# Tuning a minibinder against a Streptomyces protease

A glutamate lying between two histidines marks the site on this target, the extracellular small neutral protease from Streptomyces. These residues belong to the HExxH motif typical of zinc proteases.

Target sequence, which may be one domain of the protein: TVTVTYDPSNAPSFQQEIANAAQIWNSSVRNVQLRAGGNADFSYYEGNDSRGSYAQTDGHGRGYIFLDYQQNQQYDSTRVTAHETGHVLGLPDHYQGPCSELMSGGGPGPSCTNPYPNAQERSRVNALWANG

Starting minibinder, 90 residues long: RRVSDAALRRAYREFEREWRARPGGAASATPRRGLTPEELRLLNEISEALADEPGEIVVYSFPQPGRPPFPFAYTADFLAELRRRLAPLR

Structure prediction before any mutation:
């Protein structure tokens, strides 16, 4: 099991959502685990951007996540946060996917509040992290 | 017929660099129309190809109808040129 460290300190408005997203991923996969800490592998930031929330990442634990205020009020904020964390863990977007897929993001609409990865998404993350 | 994920990834990254270098660059202009099903399928193929090679820095957005995916605003010109560039590879 690989530990990936994240720094939530630059996203003070989303501390609960970040902690929830980390717990969701930690309970969903076994080959990688997320832990808060300084000198982190990736960081969360917040603010306003007309392009919405995003992750800039190597897909293997490094980079950062930007959480857009308006988007996180319009969509379930824990789902937004867990979705972006999924990119850091290596998952692609699925623009036309259903609410049962975490990586479909806002495609199912704002009534979709599911913040959990489905079985295929969990299996893919485990495979990506199986060798460190 | 489909090309390899590696070939699609290289073509998209080259296109993205060229598009960003144009006058106006990575302009923030948002297309007025939503994306067609074919455009969404293309974006899924690109996202999948980028994810298959961990280790290079990529920007991913939160999918949302009516909001352009990263790394730049989708205009009709961008989407038309992207389809033309990738057509020989598909």
């Amino acid at each position: 099991t690989v530990t990936v460290t994240y720094d939530p300190s630059n996203a003070p408005s989303f501390q609960q959502e970040i902690a929830n997203a980390a717990q969701i991923w930690n309970s969903s996969v076994r080959n990688v685990q997320l832990r808060a800490g300084g000198n982190a592998d990736f960081s969360y930031y917040e603010g306003n951007d007309s392009r919405g929330s995003y992750a800039q990442t190597d897909g293997h634990g490094r980079g950062y996540i930007f959480l857009d205020y308006q988007q996180n009020q319009q969509y379930d904020s824990t789902r937004v946060t867990a979705h972006e964390t999924g990119h850091v863990l290596g998952l692609p977007d699925h623009y036309q996917g259903p609410c049962s897929e975490l990586m479909s993001g806002g495609g199912p609409g704002p009534s979709c509040t599911n913040p959990y990865p489905n079985a295929q998404e969990r299996s893919r993350v485990n495979a990506l992290w199986a060798n460190g | 017929r489909r090309v390899s994920d590696a070939a699609l990834r290289r073509a998209y990254r080259e296109f993205e660099r060229e598009w960003r270098a144009r006058p106006g660059g990575a302009a923030s202009a948002t297309p007025r129309r939503g994306l067609t099903p074919e455009e969404l399928r293309l974006l899924n193929e690109i996202s999948e190809a980028l994810a298959d090679e961990p280790g290079e820095i990529v920007v991913y957005s939160f999918p949302q109808p009516g909001r352009p995916p990263f790394p730049f605003a989708y205009t009709a010109d961008f989407l038309a040129e992207l389809r033309r560039r990738l057509a020989p590879l598909r």

The motif's residues are the target's H83, E84 and H87. The binder meets the site with its second helix, its first strand and the loop that follows that strand. All structures and outcomes here are model predictions, plausible but untested by experiment. Mutations are always in the binder, and each mutant is built from, and compared with, the best design so far.

## F62R

Q: The binder's loop residue F62 nestles among the target's Q71, Y75, V80, H83, G105 and G106, while its backbone hydrogen-bonds to S53 and E84. What happens with arginine here?

A: Predicted affinity falls sharply, and the model cannot place the binder reliably. A flexible, charged side chain probably makes a poor substitute for a flat, nonpolar ring in this pocket. The mutation is dropped.

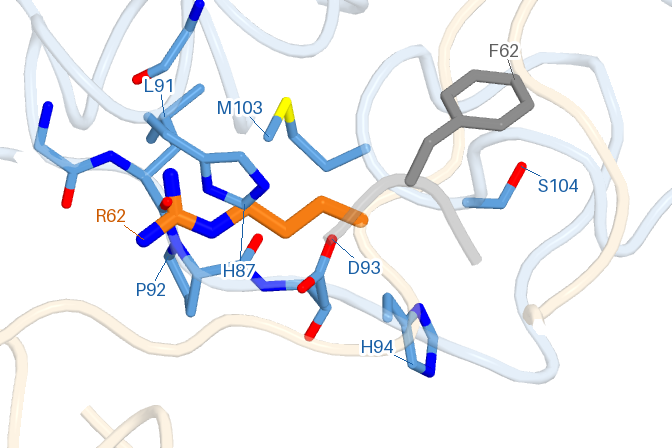
F62R laid onto the earlier design's pose near the target's H87, D93 and S104, with the old side chain gray, the new one orange and target residues blue. These views use one predicted model apiece and draw its polar contacts as dashes; the text follows the consensus of the predictions, so the two can differ.

## L40Q/N44R/E48I

Q: Along the binder's second helix, L40 rests on the target's Y95 and Q96, N44 touches H94 and Y95 and hydrogen-bonds to the Y95 backbone, and E48 forms a salt bridge with R124. How does replacing all three turn out?

A: The modelled interaction gets much weaker, with no dependable pose. Nonpolar packing, a hydrogen bond and a charge pair are all put at risk, so no single mutation can be blamed. The starting design stays.

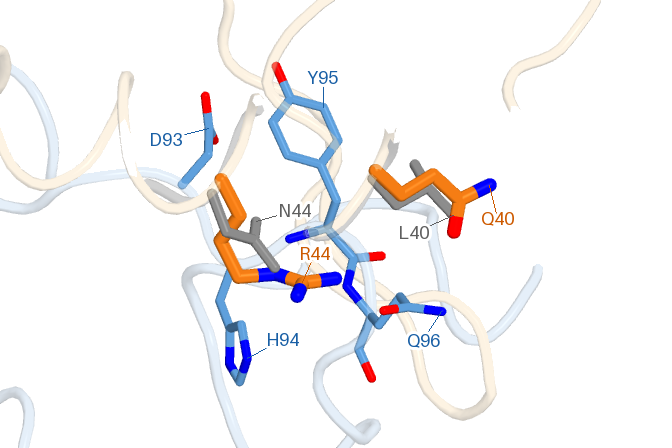
N44R and L40Q laid onto the earlier pose beside the target's H94, Y95 and Q96.

## V58S/F70R

Q: The binder's strand residue V58 pairs its backbone with the target's T57, and F70, in the loop, lies against the target's R51 and Y54. What do serine and arginine do?

A: Predicted binding is reduced, and the pose becomes uncertain. Arginine may be repelled by the target's R51, or serine may loosen the strand. Neither is kept.

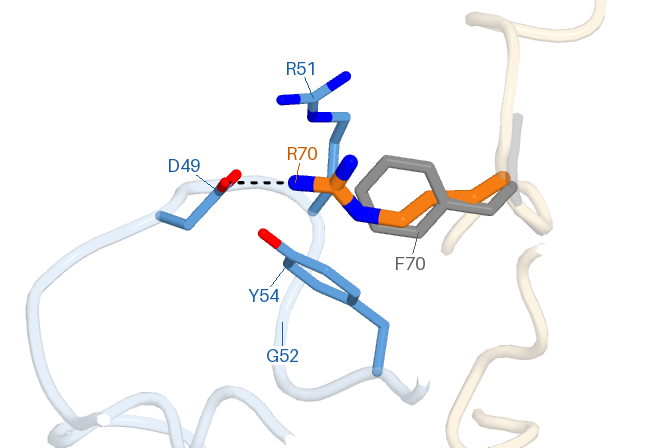
F70R near the target's D49, R51 and Y54.

## P54A/R67Q

Q: Both are binder loop residues. P54 only grazes the target's D58, G59, H60 and L128, whereas R67 hydrogen-bonds to the target's S50 backbone and leans on R51 and G52. How does this mutant compare?

A: Predicted affinity is lower, and the binder's placement is in doubt. Losing proline's rigidity or arginine's reach could be responsible. The pair is discarded.

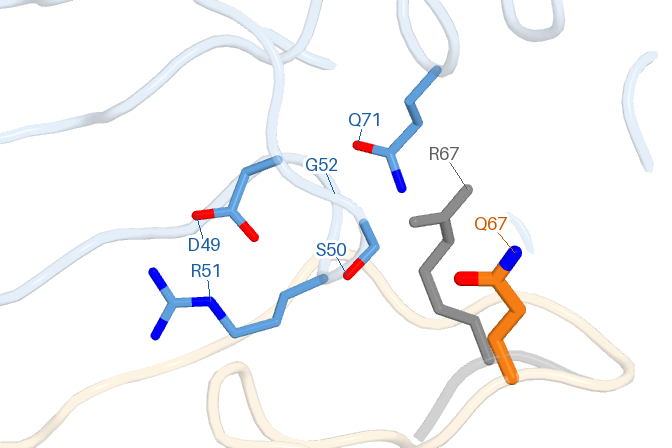
R67Q beside the target's S50, R51 and G52.

## Y74L

Q: The binder's loop residue Y74 has no consistent contact with the target. Does leucine make a difference?

A: Predicted binding is essentially unchanged. L74 also stays clear of the target. Elsewhere, the binder's P63 gains a backbone hydrogen bond to the target's G107 while P65 loses touch with that glycine. The starting design remains the best so far.

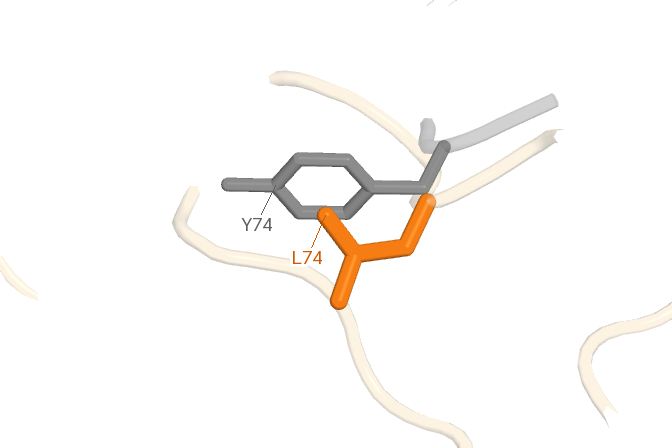
Y74L, with no target residue close enough to be drawn.

## L43A/I57P/V58A

Q: The binder's helical L43 touches the target's Y95, I57 in the loop before the strand lies on the target's Q56 and D58, and V58 pairs with T57. What follows from shrinking all three?

A: The modelled interaction gets stronger, and all three mutations are carried forward. A43 still reaches Y95 and A58 keeps the backbone pairing, though P57 only skims the target's T57 and D58. The binder's S61 and P63 gain backbone hydrogen bonds to D93 and G107 respectively, while its R67 leaves G52. Less bulk or a stiffer loop may seat the strand better, but the credit belongs to the set.

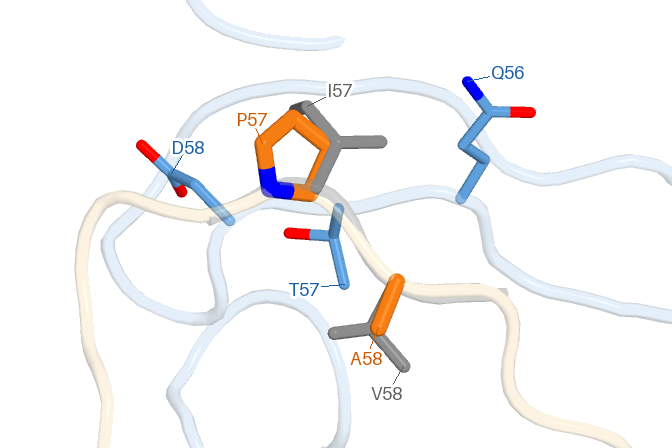
V58A and I57P alongside the target's Q56, T57 and D58.

## E48Q/A58V/Y60L

Q: The binder's E48 pairs its charge with the target's R124, and A58 bonds to the T57 backbone. Strand residue Y60 bonds to the target's A55 backbone and lies against T57 and H87. What is the effect of these three swaps?

A: Predicted affinity falls. Q48 loses the salt bridge and merely brushes the target's P92, and L60 keeps A55 and H87 but no longer packs against T57. V58 retains its pairing, yet the bonds recently gained by the binder's S61 and P63 disappear. Lost charge and poorer packing are both plausible causes, and the mutant is set aside.

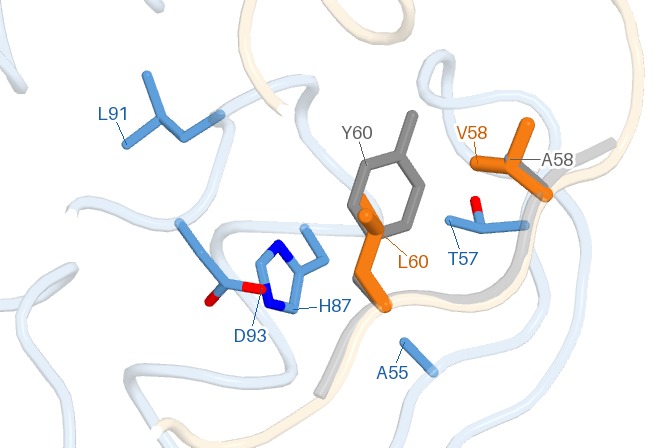
Y60L and A58V near the target's A55, T57 and H87.

## Y60W

Q: The binder's Y60 again has its ring against the target's T57 and H87 and its backbone bonded to A55. How does tryptophan fare?

A: Predicted affinity is about the same. W60 keeps A55 and H87 and trades T57 for the target's P92, while the binder's S47 loses its hydrogen bond to the D93 backbone. There appears to be room for a larger ring but no net reward, so tyrosine stays.

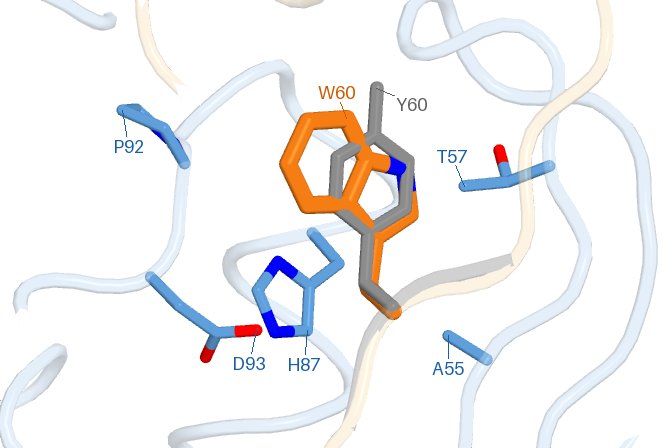
Y60W among the target's T57, H87 and P92.

## A43E

Q: The binder's helical A43 sits against the target's Y95. What does glutamate do in its place?

A: The mutation is computed to be unfavorable. E43 still touches Y95, so the contacts do not explain the result. Partly burying a charge against an aromatic ring may be costly. Alanine is retained.

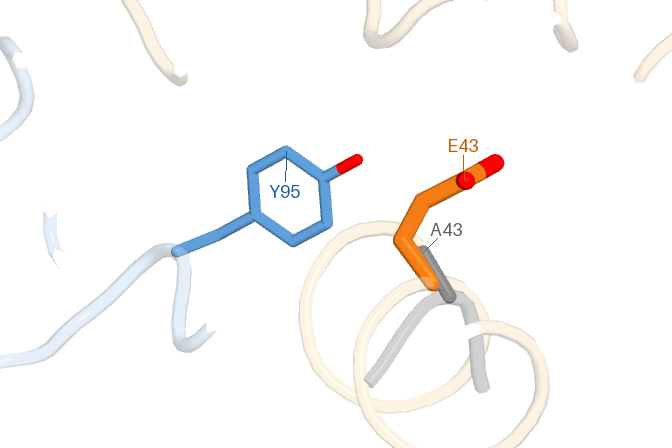
A43E next to the target's Y95.

## Y74L

Q: In the present design, the binder's Y74 just grazes the target's Y95. How does leucine compare in this background?

A: Predicted binding is improved, and L74 is adopted. It makes no consistent target contact, and the binder's P65 loses touch with the target's G107, so the contacts offer no explanation. The same mutation made no difference earlier, which suggests that its effect depends on the surrounding sequence.

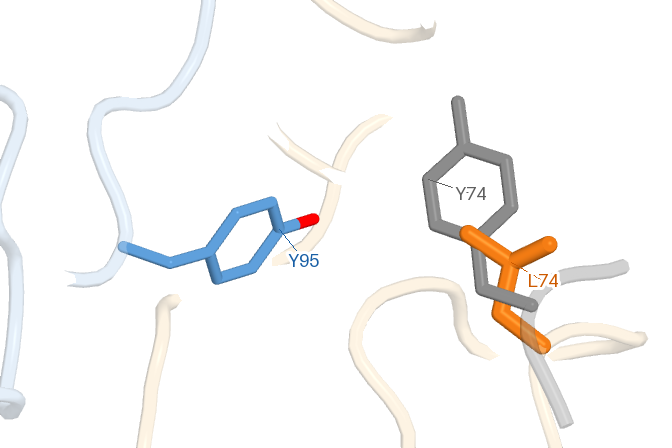
Y74L near the target's Y95.

## E48Y/A51N/R67M/F72I

Q: On the binder's helix, E48 pairs with the target's R124 and A51 rests on P92. In the binder's loop, R67 bonds to the target's S50 backbone, and both R67 and F72 touch R51. What comes of changing all four?

A: Predicted affinity is far lower, and no trustworthy pose emerges. Removing the salt bridge and crowding the target's P92 are reasonable suspects, though the loop mutations may contribute. None is kept.

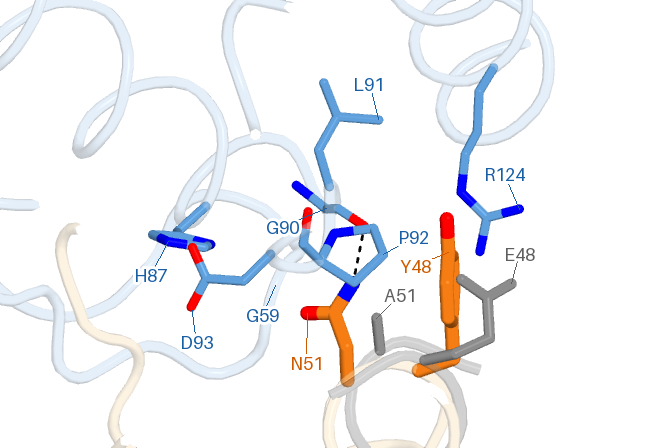
A51N and E48Y near the target's P92, D93 and R124.

## A51L/E56Y

Q: The binder's A51 sets its methyl group against the target's P92, and loop residue E56 lightly touches the target's T57 and D58. What do larger side chains do here?

A: Predicted binding is greatly reduced, and the model finds no clear placement, so the pair is dropped. Both a polar and a nonpolar enlargement at position 51 have now accompanied a large loss. The space beside P92 may be tight, although neither was tested alone.

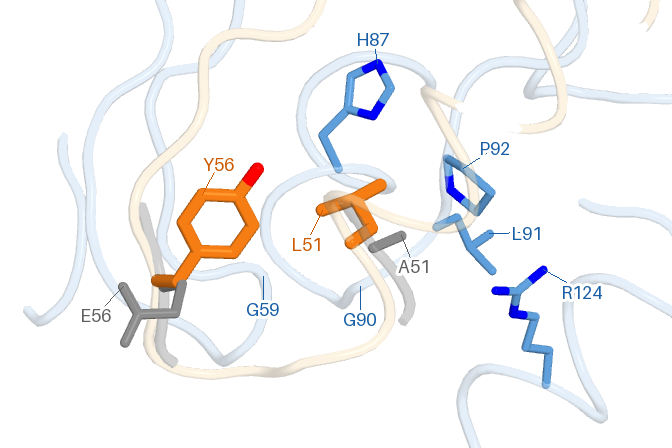
A51L and E56Y with the target's G59, P92 and R124.

## L40Y/E53R

Q: The binder's helical L40 now touches only the target's Q96, and loop residue E53 has no stable contact. What do an aromatic ring and a charge reversal bring?

A: The modelled interaction is about as strong as before. Y40 reaches both Y95 and Q96, R53 grazes the target's D58, and the binder's P65 regains G107. These additions may be too peripheral to matter, and the mutant is not adopted.

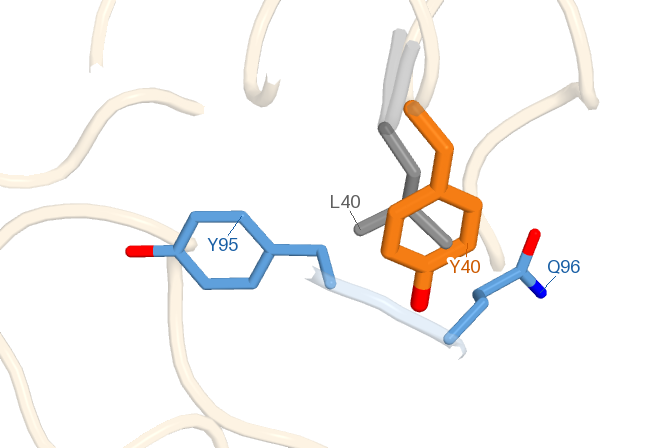
L40Y beside the target's Y95 and Q96.

## P63Q/Q64F/P69E/F72W

Q: In the binder's loop, P63 fits among the target's H83, D93, Y95, S104 and G105, with backbone bonds to G106 and G107. Q64 hydrogen-bonds to the target's Q71 and Q74 and touches Y75, P69 rests on and bonds to Y95, and F72 touches R51. How does the rewritten loop perform?

A: Predicted affinity falls. Q63 now bonds to Y75, F64 moves to Y95, and E69 and W72 hardly reach the target. The binder's S61 loses its bonds to the target's H83 and H87. The helix gains contacts, from S47 to P92 and D93 and from D52 to R124, but these apparently cannot offset a displaced loop. The earlier loop stays.

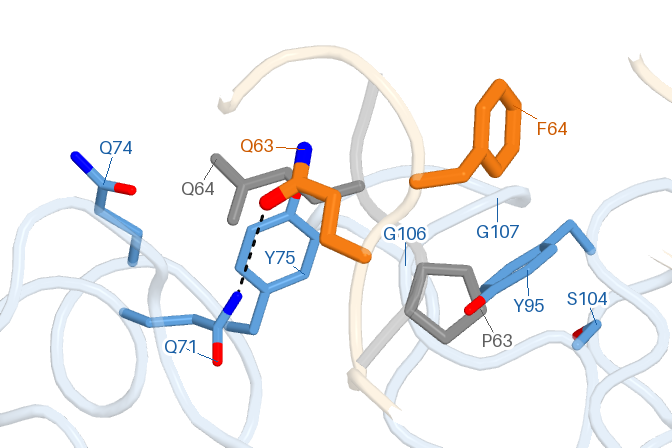
P63Q and Q64F near the target's Q71, Y75, Y95 and G106.

## Q64H

Q: The binder's Q64 hydrogen-bonds to the target's Q71 and Q74 while lying on Y75. What happens with histidine as the only change?

A: The modelled interaction gets weaker. H64 keeps Y75 but loses the hydrogen bonds, even as the binder's P65 and L74 pick up the target's G107 and Y95. Glutamine's flexible amide probably meets these polar partners better than a ring can, so Q64 is kept.

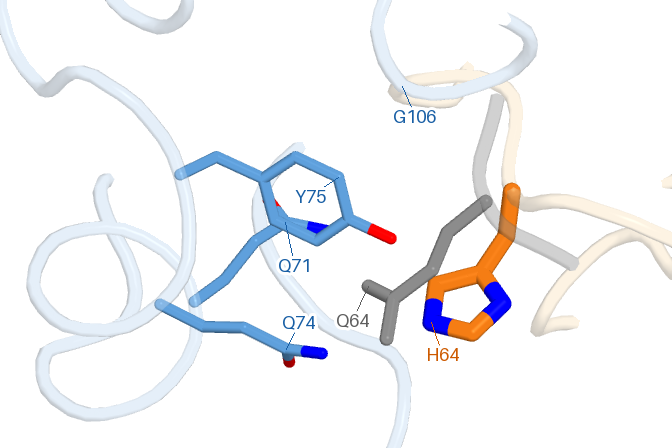
Q64H facing the target's Q71, Q74 and Y75.

## L40Y

Q: The binder's L40 touches the target's Q96. What does tyrosine do by itself?

A: Predicted binding is effectively unchanged. Y40 adds contact with the target's Y95, while the binder's S47 stops packing against D93. The ring seems to be tolerated without adding much, and leucine stays for this round.

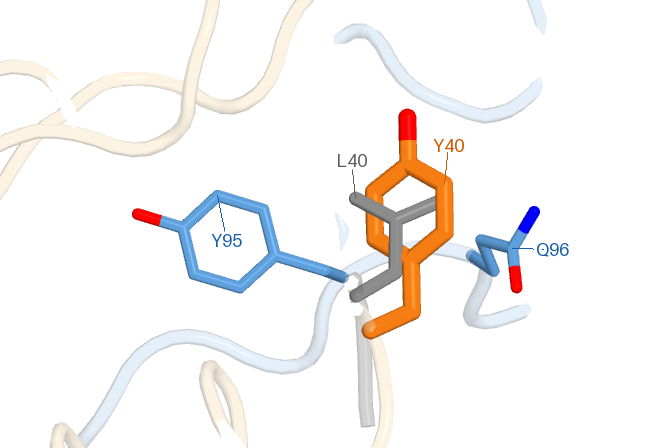
L40Y against the target's Y95 and Q96.

## L40F/R67L

Q: The binder's L40 touches the target's Q96, and R67 bonds to the S50 backbone and lies on R51. How do two nonpolar replacements compare?

A: Predicted affinity holds roughly level. F40 spans Y95 and Q96, L67 only skims the target's S50, R51, G52 and Q71, and the binder's S47 again stops packing against D93. The arginine's hydrogen bond looks dispensable, unless F40 masks its loss. Neither mutation is carried forward.

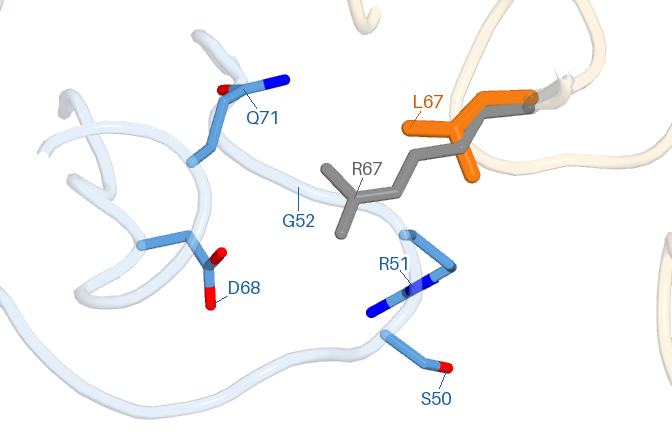
R67L near the target's S50, R51, G52 and Q71.

## F15L/G34P/L40Y/T75V

Q: The binder's F15, in the first helix, and loop residues G34 and T75 make no lasting target contact, while L40 touches the target's Q96. What does this combination do?

A: Predicted affinity rises, and all four mutations are kept. Y40 covers Y95 and Q96, the binder's E48 gains contact with the target's P92, and the other mutated residues remain off the interface. Since L40Y alone made no difference, the other mutations probably contribute, perhaps by steadying the binder's fold.

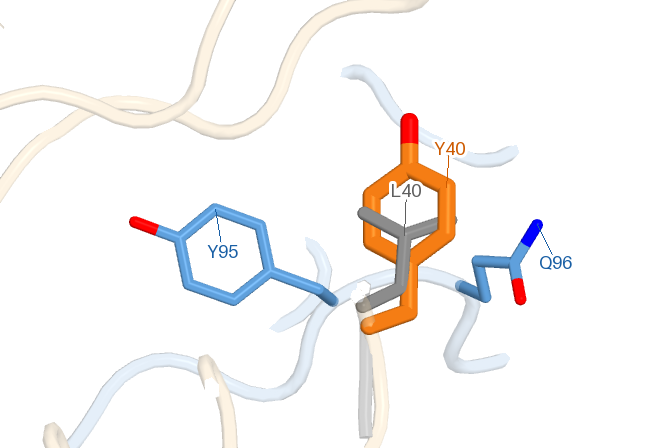
L40Y with the target's Y95 and Q96.

## D5P/D52A

Q: The binder's D5 lies in the first helix and D52 in the second. D52 paired with the target's R124 in the starting design, but neither aspartate has a stable target contact now. What follows from replacing them?

A: The pair is computed to be favorable and is adopted. Neither new residue engages the target, and the binder's R67 stops touching R51, so the contacts do not account for the gain. Proline can suit the start of a helix and alanine its body, so the benefit may lie within the binder.

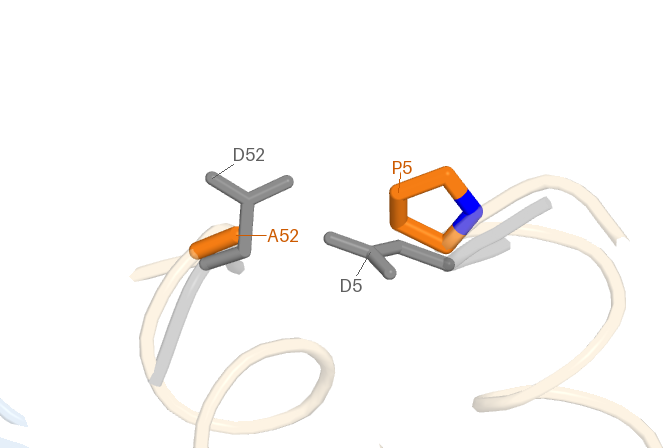
D52A and D5P, with no target residue near enough to be drawn.

## The resulting design

The best design overall carries D5P/F15L/G34P/L40Y/L43A/D52A/I57P/V58A/Y74L/T75V. Its predicted affinity is far higher than that of the starting design, and the model is confident of its interface.

Final sequence: RRVSPAALRRAYRELEREWRARPGGAASATPRRPLTPEEYRLANEISEALAAEPGEPAVYSFPQPGRPPFPFALVADFLAELRRRLAPLR

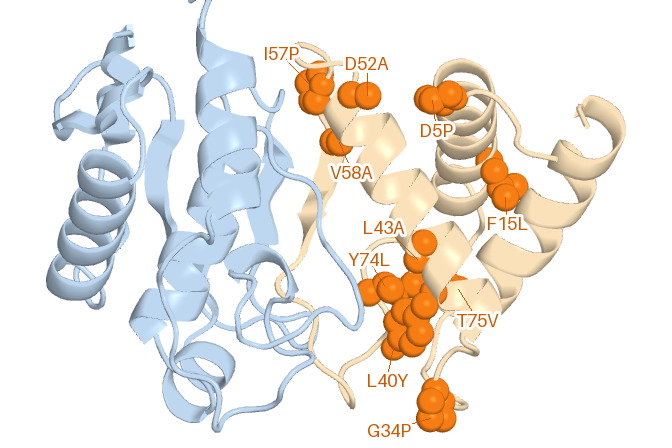
The whole final complex, with the target pale blue, the binder pale orange and the side chains that differ from the start as orange spheres.

## What this target wants from a binder

The predictions favor a strand that pairs its backbone with the target's A55 and T57 and leads into a loop beside the histidine motif. Binder position 60 suits an aromatic ring against the target's H87, with tyrosine and tryptophan about equal. F62 fills the pocket lined by the target's Y75, V80 and H83, P63 lies along S104 to G107, and Q64 offers an amide to Q71 and Q74. The binder's F70 rests on the target's R51 and Y54, while position 67 appears more forgiving.

On the helix, the predictions favor alanine at position 43, against the target's Y95, and at 51, against P92. The final design also keeps N44 for the target's Y95 backbone and E48 for R124, although the evidence for positions 44, 48 and 51 comes only from combined mutations. Position 40 accepts leucine or an aromatic ring.

The clearest things to avoid are arginine at 62, glutamate at 43 and histidine at 64, each computed to be unfavorable on its own. Bulk at 51 and loss of the charge at 48 also look risky. Extra contacts do not guarantee higher predicted affinity, and several of the predicted gains come with mutations that scarcely touch the target.